# Mutating a minibinder against a Flavobacteriaceae helix-turn-helix transcriptional regulator

Target sequence: MSLTNQKPSLYPGMLCNGVEFFAVESEMKFIANGEVKPILNLPYQIVELGHEHIDKEPDLLKALQEWHPNSKTSQFNQFLKCRYGGLDYSADLEDNQFKDGDYFHCSKRSTCKYNGVICLSPKYKGKKLTAIEIKLMQLLSTNLTNEVIAEKLTIPYGSFHKYKQVLYEKLEVQTKPEIALITKSLNLI

Starting binder: SDELFERVMARAPDTDDPYEFRRSFGRALEAAGASPAEQEAYWEMFEERYPARYERYARRLAQN

This is the structural model for those sequences.
Amino acid sequence: MSLTNQKPSLYPGMLCNGVEFFAVESEMKFIANGEVKPILNLPYQIVELGHEHIDKEPDLLKALQEWHPNSKTSQFNQFLKCRYGGLDYSADLEDNQFKDGDYFHCSKRSTCKYNGVICLSPKYKGKKLTAIEIKLMQLLSTNLTNEVIAEKLTIPYGSFHKYKQVLYEKLEVQTKPEIALITKSLNLI
Amino acid sequence: SDELFERVMARAPDTDDPYEFRRSFGRALEAAGASPAEQEAYWEMFEERYPARYERYARRLAQN
Repeated sequence: MSLTNQKPSLYPGMLCNGVEFFAVESEMKFIANGEVKPILNLPYQIVELGHEHIDKEPDLLKALQEWHPNSKTSQFNQFLKCRYGGLDYSADLEDNQFKDGDYFHCSKRSTCKYNGVICLSPKYKGKKLTAIEIKLMQLLSTNLTNEVIAEKLTIPYGSFHKYKQVLYEKLEVQTKPEIALITKSLNLI
Repeated sequence: SDELFERVMARAPDTDDPYEFRRSFGRALEAAGASPAEQEAYWEMFEERYPARYERYARRLAQN
């Protein structure tokens, strides 16, 4: 019998369009066609697209291989969790392409050697923010003194003013309240 | 078909890596001419017939 008259078939391109990933208590899941599914049920075509994507980013691939040298599954799971583990309202995979992610509030971000490599840094006015710039923005958004901020960043206080100056110039701002507004608008706090 | 499923399972790698298995399973089905909808049905058949293996893979994907 012909399969064409019996199935509400899902074409692989349709499954690759409009897929969102997220983590619940460290367990990855995905949403496709309005349904939440366990990550193990991710169609093989999407798994292939994920590995192809990782292979095209040499720094990403190297980081994942260093982190999980003996498991491609752990590499792929880590990629999804770090880059797309937060729930947002836009697709993470669309038109057979993995989209840029939003900032993910990882509890290990400040000590992670792969910060900004796997879990892509946000951009502001087209300029990519580095891990130290993000941390400085977060700290400047608190009541901490500049001396304490420099200590938390592990930089000499004498150098702190240069880091702050560079950040202010990059963000095109003049004041701490402006930093706090930008930091909040990027979901960095 | 049961015959294709059994052939795919017989040739599947004996691996603890869920994504390696998933990719190998899917590639074998595609090479045999299975449509995307048929591939989904065969994956459901894997879950039904090898539930202990499916659960082991699910647990590995949940680890962190």

All structures and binding effects here come from computation, not from experiment.

## Y19R

The starting binder is our first template, the design each mutant is built from and compared with. Its Tyr19, on helix 2, rests against the target's Val47, Thr73 and Phe76.

Arginine here is predicted to bind far worse, with no reliable placement on the target. This largely nonpolar patch probably offers little compensation for burying a charge.

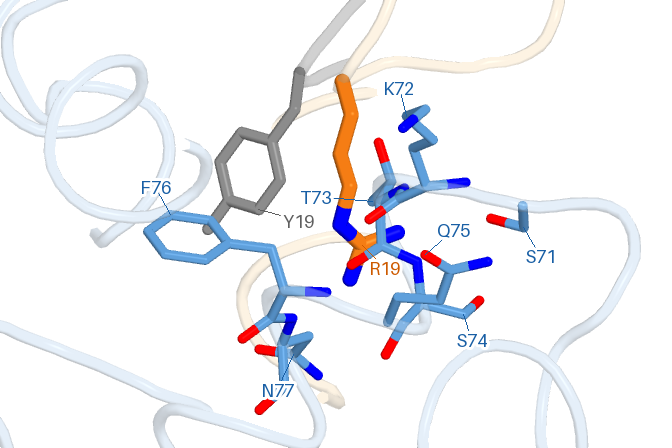
Y19R overlaid on the template's pose near target Thr73 and Phe76, with the old side chain gray, the new one orange and target residues blue. Throughout, dashed lines are the polar contacts of just the one model drawn; only those that persist from model to model count as bonds in the text.

## E47M

Glu47, on the binder's helix 3, only grazes the target's Asn41. The mutation leaves predicted binding about the same and is dropped. Methionine makes equally little contact, suggesting that this position contributes little.

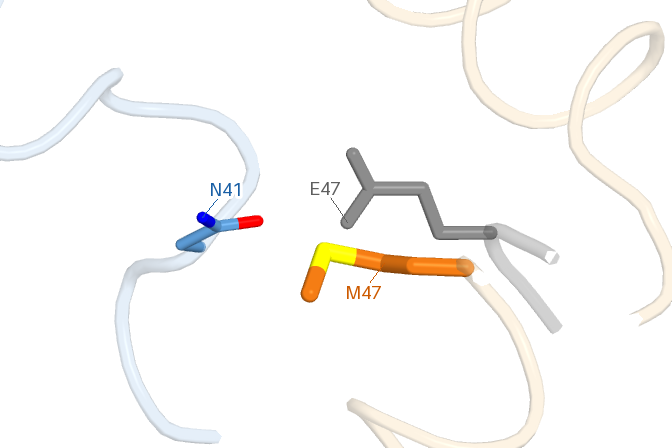
E47M beside target Asn41.

## R22E + A37V + L61I

The binder's Arg22 hydrogen-bonds to the backbone of target Leu42 and leans on Tyr44. Leu61, on helix 4, touches target Ile39, Leu40 and Thr73, and its backbone bonds to Asn77. Binder Ala37 has no lasting contact.

Together, these mutations are predicted to impair binding severely, and the complex is left uncertain. Glutamate cannot replace arginine as a hydrogen-bond donor, which makes R22E a suspect, but the three effects cannot be separated.

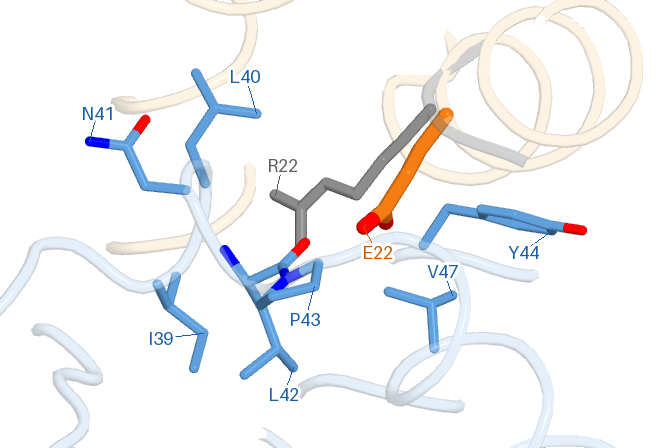
R22E overlaid on the template's pose, near target Leu42 and Tyr44.

## D17L

Asp17 lies in the loop before the binder's helix 2, hydrogen-bonding to target Thr73 and to the backbone of Lys72 and Thr73.

The mutant is predicted to bind worse, and its position is unsettled. Leucine's side chain cannot accept hydrogen bonds, which this polar site likely calls for.

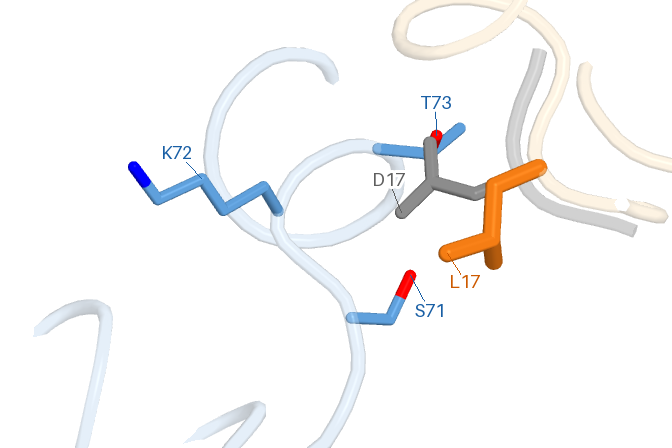
D17L next to target Ser71, Lys72 and Thr73.

## E30I

On the binder's helix 2, Glu30 lies against target Tyr44 and hydrogen-bonds to it. Predicted binding hardly changes with isoleucine, so the template stays. Ile30 still touches the tyrosine, and the lost hydrogen bond appears dispensable.

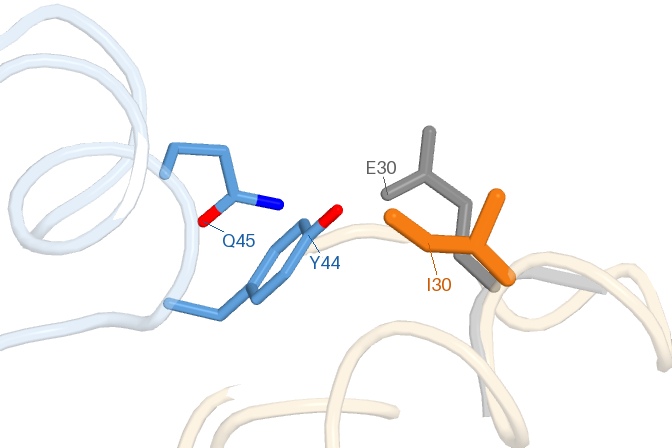
E30I with target Tyr44 and Gln45.

## R22A + E40R + Y54M

Binder Arg22 meets target Leu42 and Tyr44, while Tyr54, on helix 4, covers target Leu40 and hydrogen-bonds to Asn41. The binder's Glu40 has no regular partner.

This mutant is predicted to bind much worse and has no dependable pose. Removing two hydrogen-bonding side chains from one stretch of the target is a plausible cause, though no single mutation can be blamed.

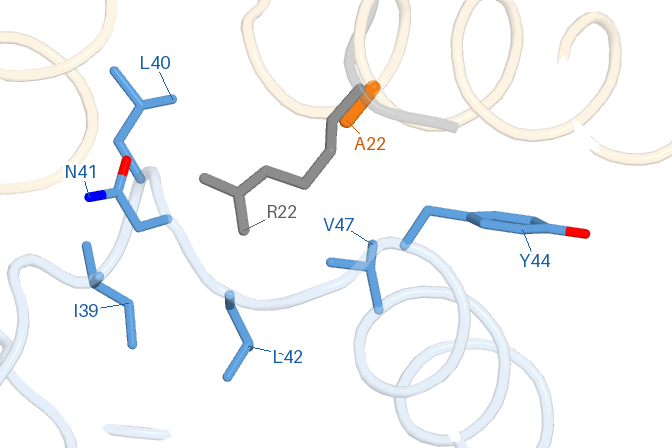
R22A overlaid on the template's pose, near target Leu42 and Tyr44.

## E30S

Serine now replaces the binder glutamate that packs and hydrogen-bonds with target Tyr44. Binding is predicted to stay about level, and Glu30 is retained. Serine scarcely reaches the ring, so even the packing at this position seems optional.

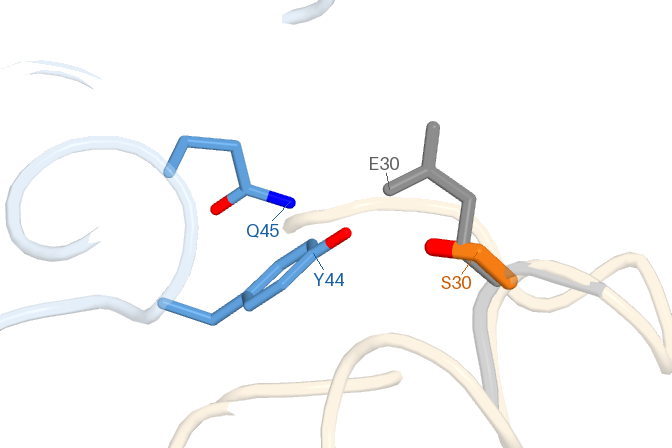
E30S with target Tyr44 and Gln45.

## N64Q

The binder's last residue, Asn64, only brushes target Ser26, Asn77 and Lys81. Glutamine is predicted to improve binding, and this mutant becomes the template.

Gln64 packs against target Ser74 and hydrogen-bonds to it, while its backbone bonds to Lys81. The extra methylene may help the amide settle there, although asparagine also reaches Ser74 in the E47M and E30I models, so reach alone cannot explain the gain.

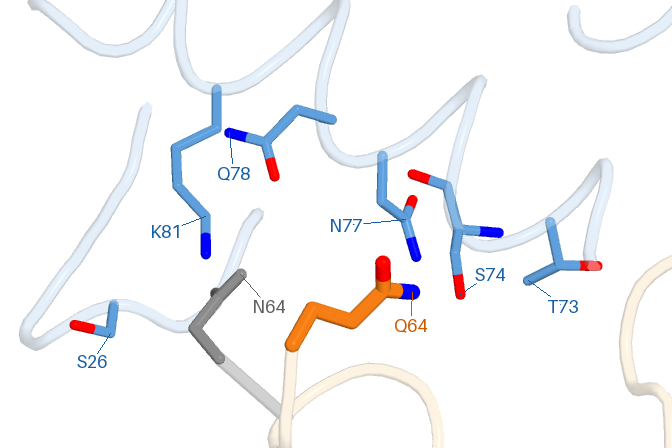
N64Q among target Ser26, Ser74, Asn77 and Lys81.

## Y54T

Binder Tyr54, which contacts target Leu40 and Asn41, is changed on its own. Threonine is predicted to impair binding sharply, leaving no convincing complex.

It keeps a hydroxyl but is probably too short to cover the leucine and reach the asparagine. Losing the ring may also have hurt the earlier mutant containing Y54M.

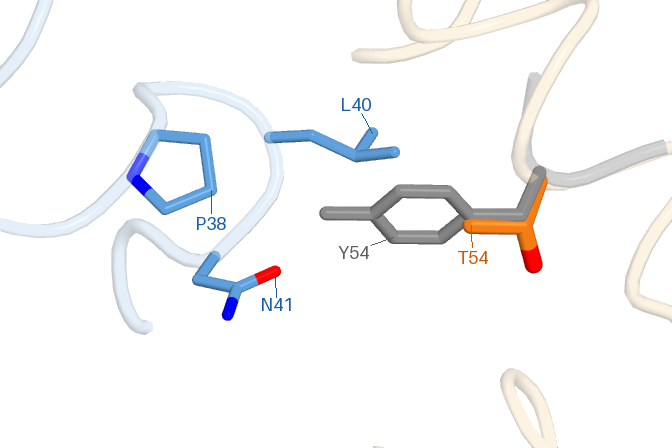
Y54T near target Pro38, Leu40 and Asn41.

## D17E

In the current template, binder Asp17 hydrogen-bonds only to target Thr73. The glutamate mutant is predicted to bind better and takes over as template.

Glu17 bonds to both the threonine and its backbone. Nearby, binder Pro18 regains contact with Thr73 and Tyr19 picks up target Asn77, though Gln64 loses its bond to Lys81. Unlike leucine, glutamate preserves the carboxylate, and its longer arm may position that group more comfortably.

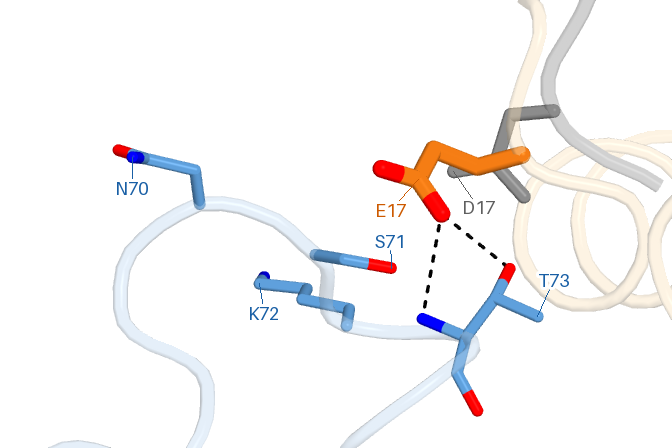
D17E beside target Ser71, Lys72 and Thr73.

## Y19L + L29A + A32G

All three mutations fall on the binder's helix 2. Tyr19 touches target Val47, Thr73, Phe76 and Asn77, hydrogen-bonding to the last, while Leu29 and Ala32 make no steady contact with the target.

The combination is predicted to improve binding, and all three are carried forward. Leu19 nestles against target Ile39, Thr73 and Phe76, with a backbone hydrogen bond to Thr73. Binder Glu17 adds bonds to target Ser71 and the Lys72 backbone.

A compact hydrophobic residue may suit this patch and let the neighboring loop sit closer. Ala29 and Gly32 stay off the interface but could adjust the helix, so the credit belongs to the set.

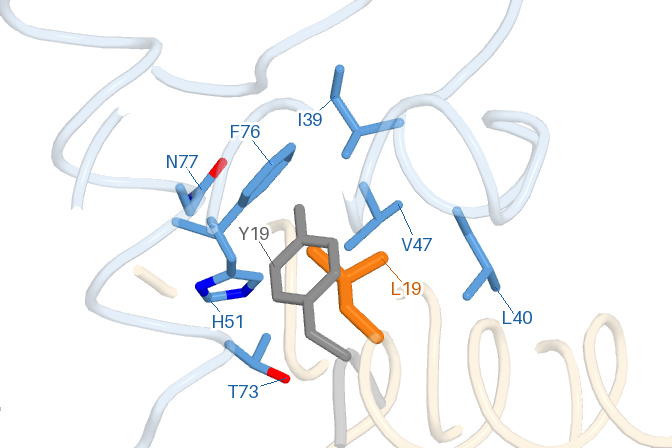
Y19L among target Ile39, Val47, Thr73, Phe76 and Asn77.

## A34M

Ala34 sits in the loop between the binder's helices 2 and 3, clear of the target. With methionine, the design is predicted to bind far worse.

Met34 makes no lasting contact either, yet the binder shifts and its Arg23 loses a salt bridge to target Glu48. The added bulk may disturb the turn between the helices.

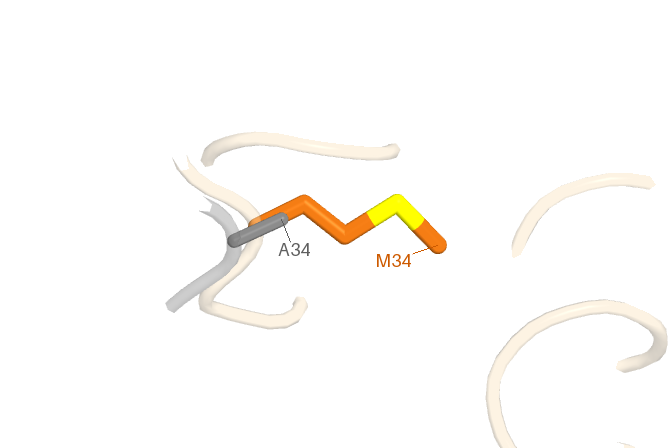
A34M with the template overlaid on the mutant's pose and no target residue close enough to draw.

## Q64N

This reversion shortens binder Gln64, which contacts target Ser74 and Lys81. Predicted binding is essentially unchanged, and the template keeps glutamine.

Asn64 preserves those contacts and also touches target Asn77. Glutamine's earlier advantage apparently depends on the rest of the binder.

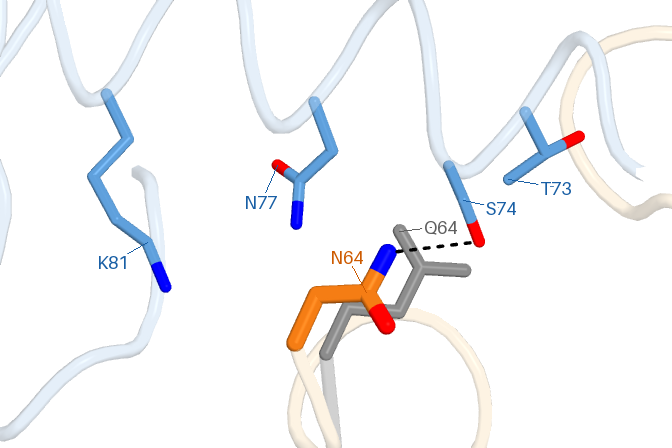
Q64N with target Ser74, Asn77 and Lys81.

## L19Q + Q39H + A41D

Binder Leu19 sits against target Ile39, Thr73 and Phe76. On helix 3, Gln39 hydrogen-bonds to target Gln45, and Ala41 has no stable contact.

The trio is predicted to impair binding greatly, and no trustworthy pose emerges. A polar amide in the nonpolar patch would echo Y19R, but the other two mutations may contribute.

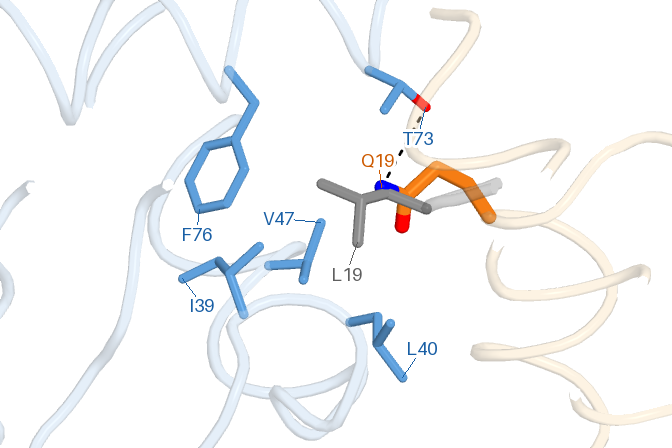
L19Q near target Ile39, Thr73 and Phe76.

## E17D + A52G + Q64N

Binder Glu17 hydrogen-bonds along target Ser71, Lys72 and Thr73, and Gln64 engages Ser74 and Lys81. Ala52, on the binder's helix 4, has no consistent target contact.

This mutant is predicted to bind worse and is set aside. Asp17 holds Lys72 and Thr73 but misses Ser71, while Asn64 keeps its partners. Since Q64N alone made little difference, the likelier causes are the shorter acid, a helix loosened by glycine, or both.

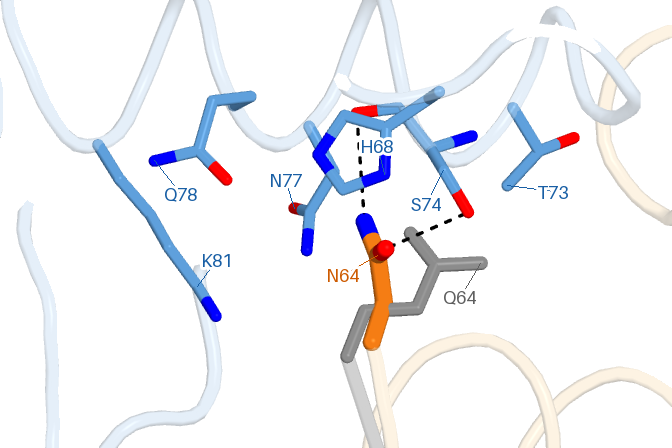
Q64N in the triple mutant, near target Ser74, Asn77 and Lys81.

## S35V

Ser35, just before the binder's helix 3, has no persistent contact with the target. Valine is predicted to bind much worse, with the binder's placement in doubt.

Interface contacts do not explain this. Serine often caps the start of a helix with its hydroxyl, a job valine cannot do.

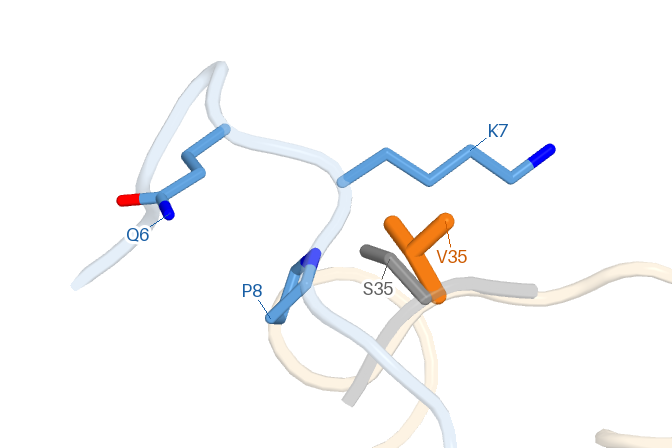
S35V overlaid on the template's pose, near target Gln6, Lys7 and Pro8.

## What this target wants

The best design is the template left by Y19L + L29A + A32G, which also carries D17E and N64Q. It is predicted to bind far better than the starting binder, with a confidently modelled interface.

Final binder: SDELFERVMARAPDTDEPLEFRRSFGRAAEAGGASPAEQEAYWEMFEERYPARYERYARRLAQQ

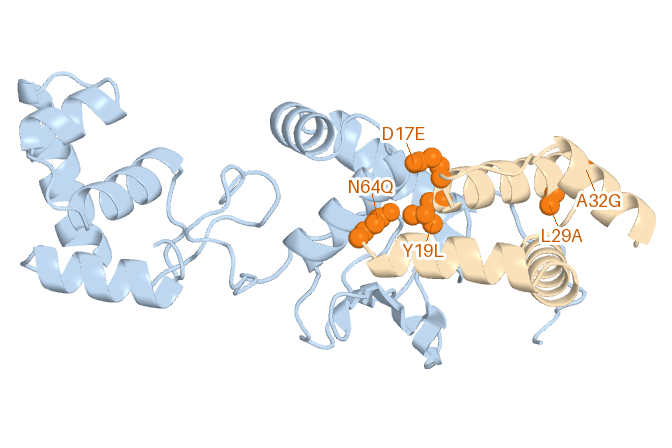
The final complex, with the target pale blue, the binder pale orange and side chains that differ from the start as orange spheres.

The predictions favor an acid at binder position 17, preferably glutamate, to hydrogen-bond with target Ser71 through Thr73. They favor a hydrophobic residue such as leucine at 19, against target Ile39 and Phe76, and a tyrosine at 54, spanning target Leu40 and Asn41. At 64, either amide serves target Ser74 in the final design, and position 30 appears forgiving.

Other binder contacts persist but were never tested individually: Arg22 with the target's Leu42 backbone, Arg23 and Arg27 with Glu48, Gln39 with Gln45, and Trp43, Tyr57 and Leu61 around Leu40.

The models argue against leucine at 17, a charged and perhaps any strongly polar residue at 19, and a short side chain at 54. They also favor leaving the binder's Ala34 and Ser35 alone, since mutating that loop can be costly even though it makes no steady contact with the target.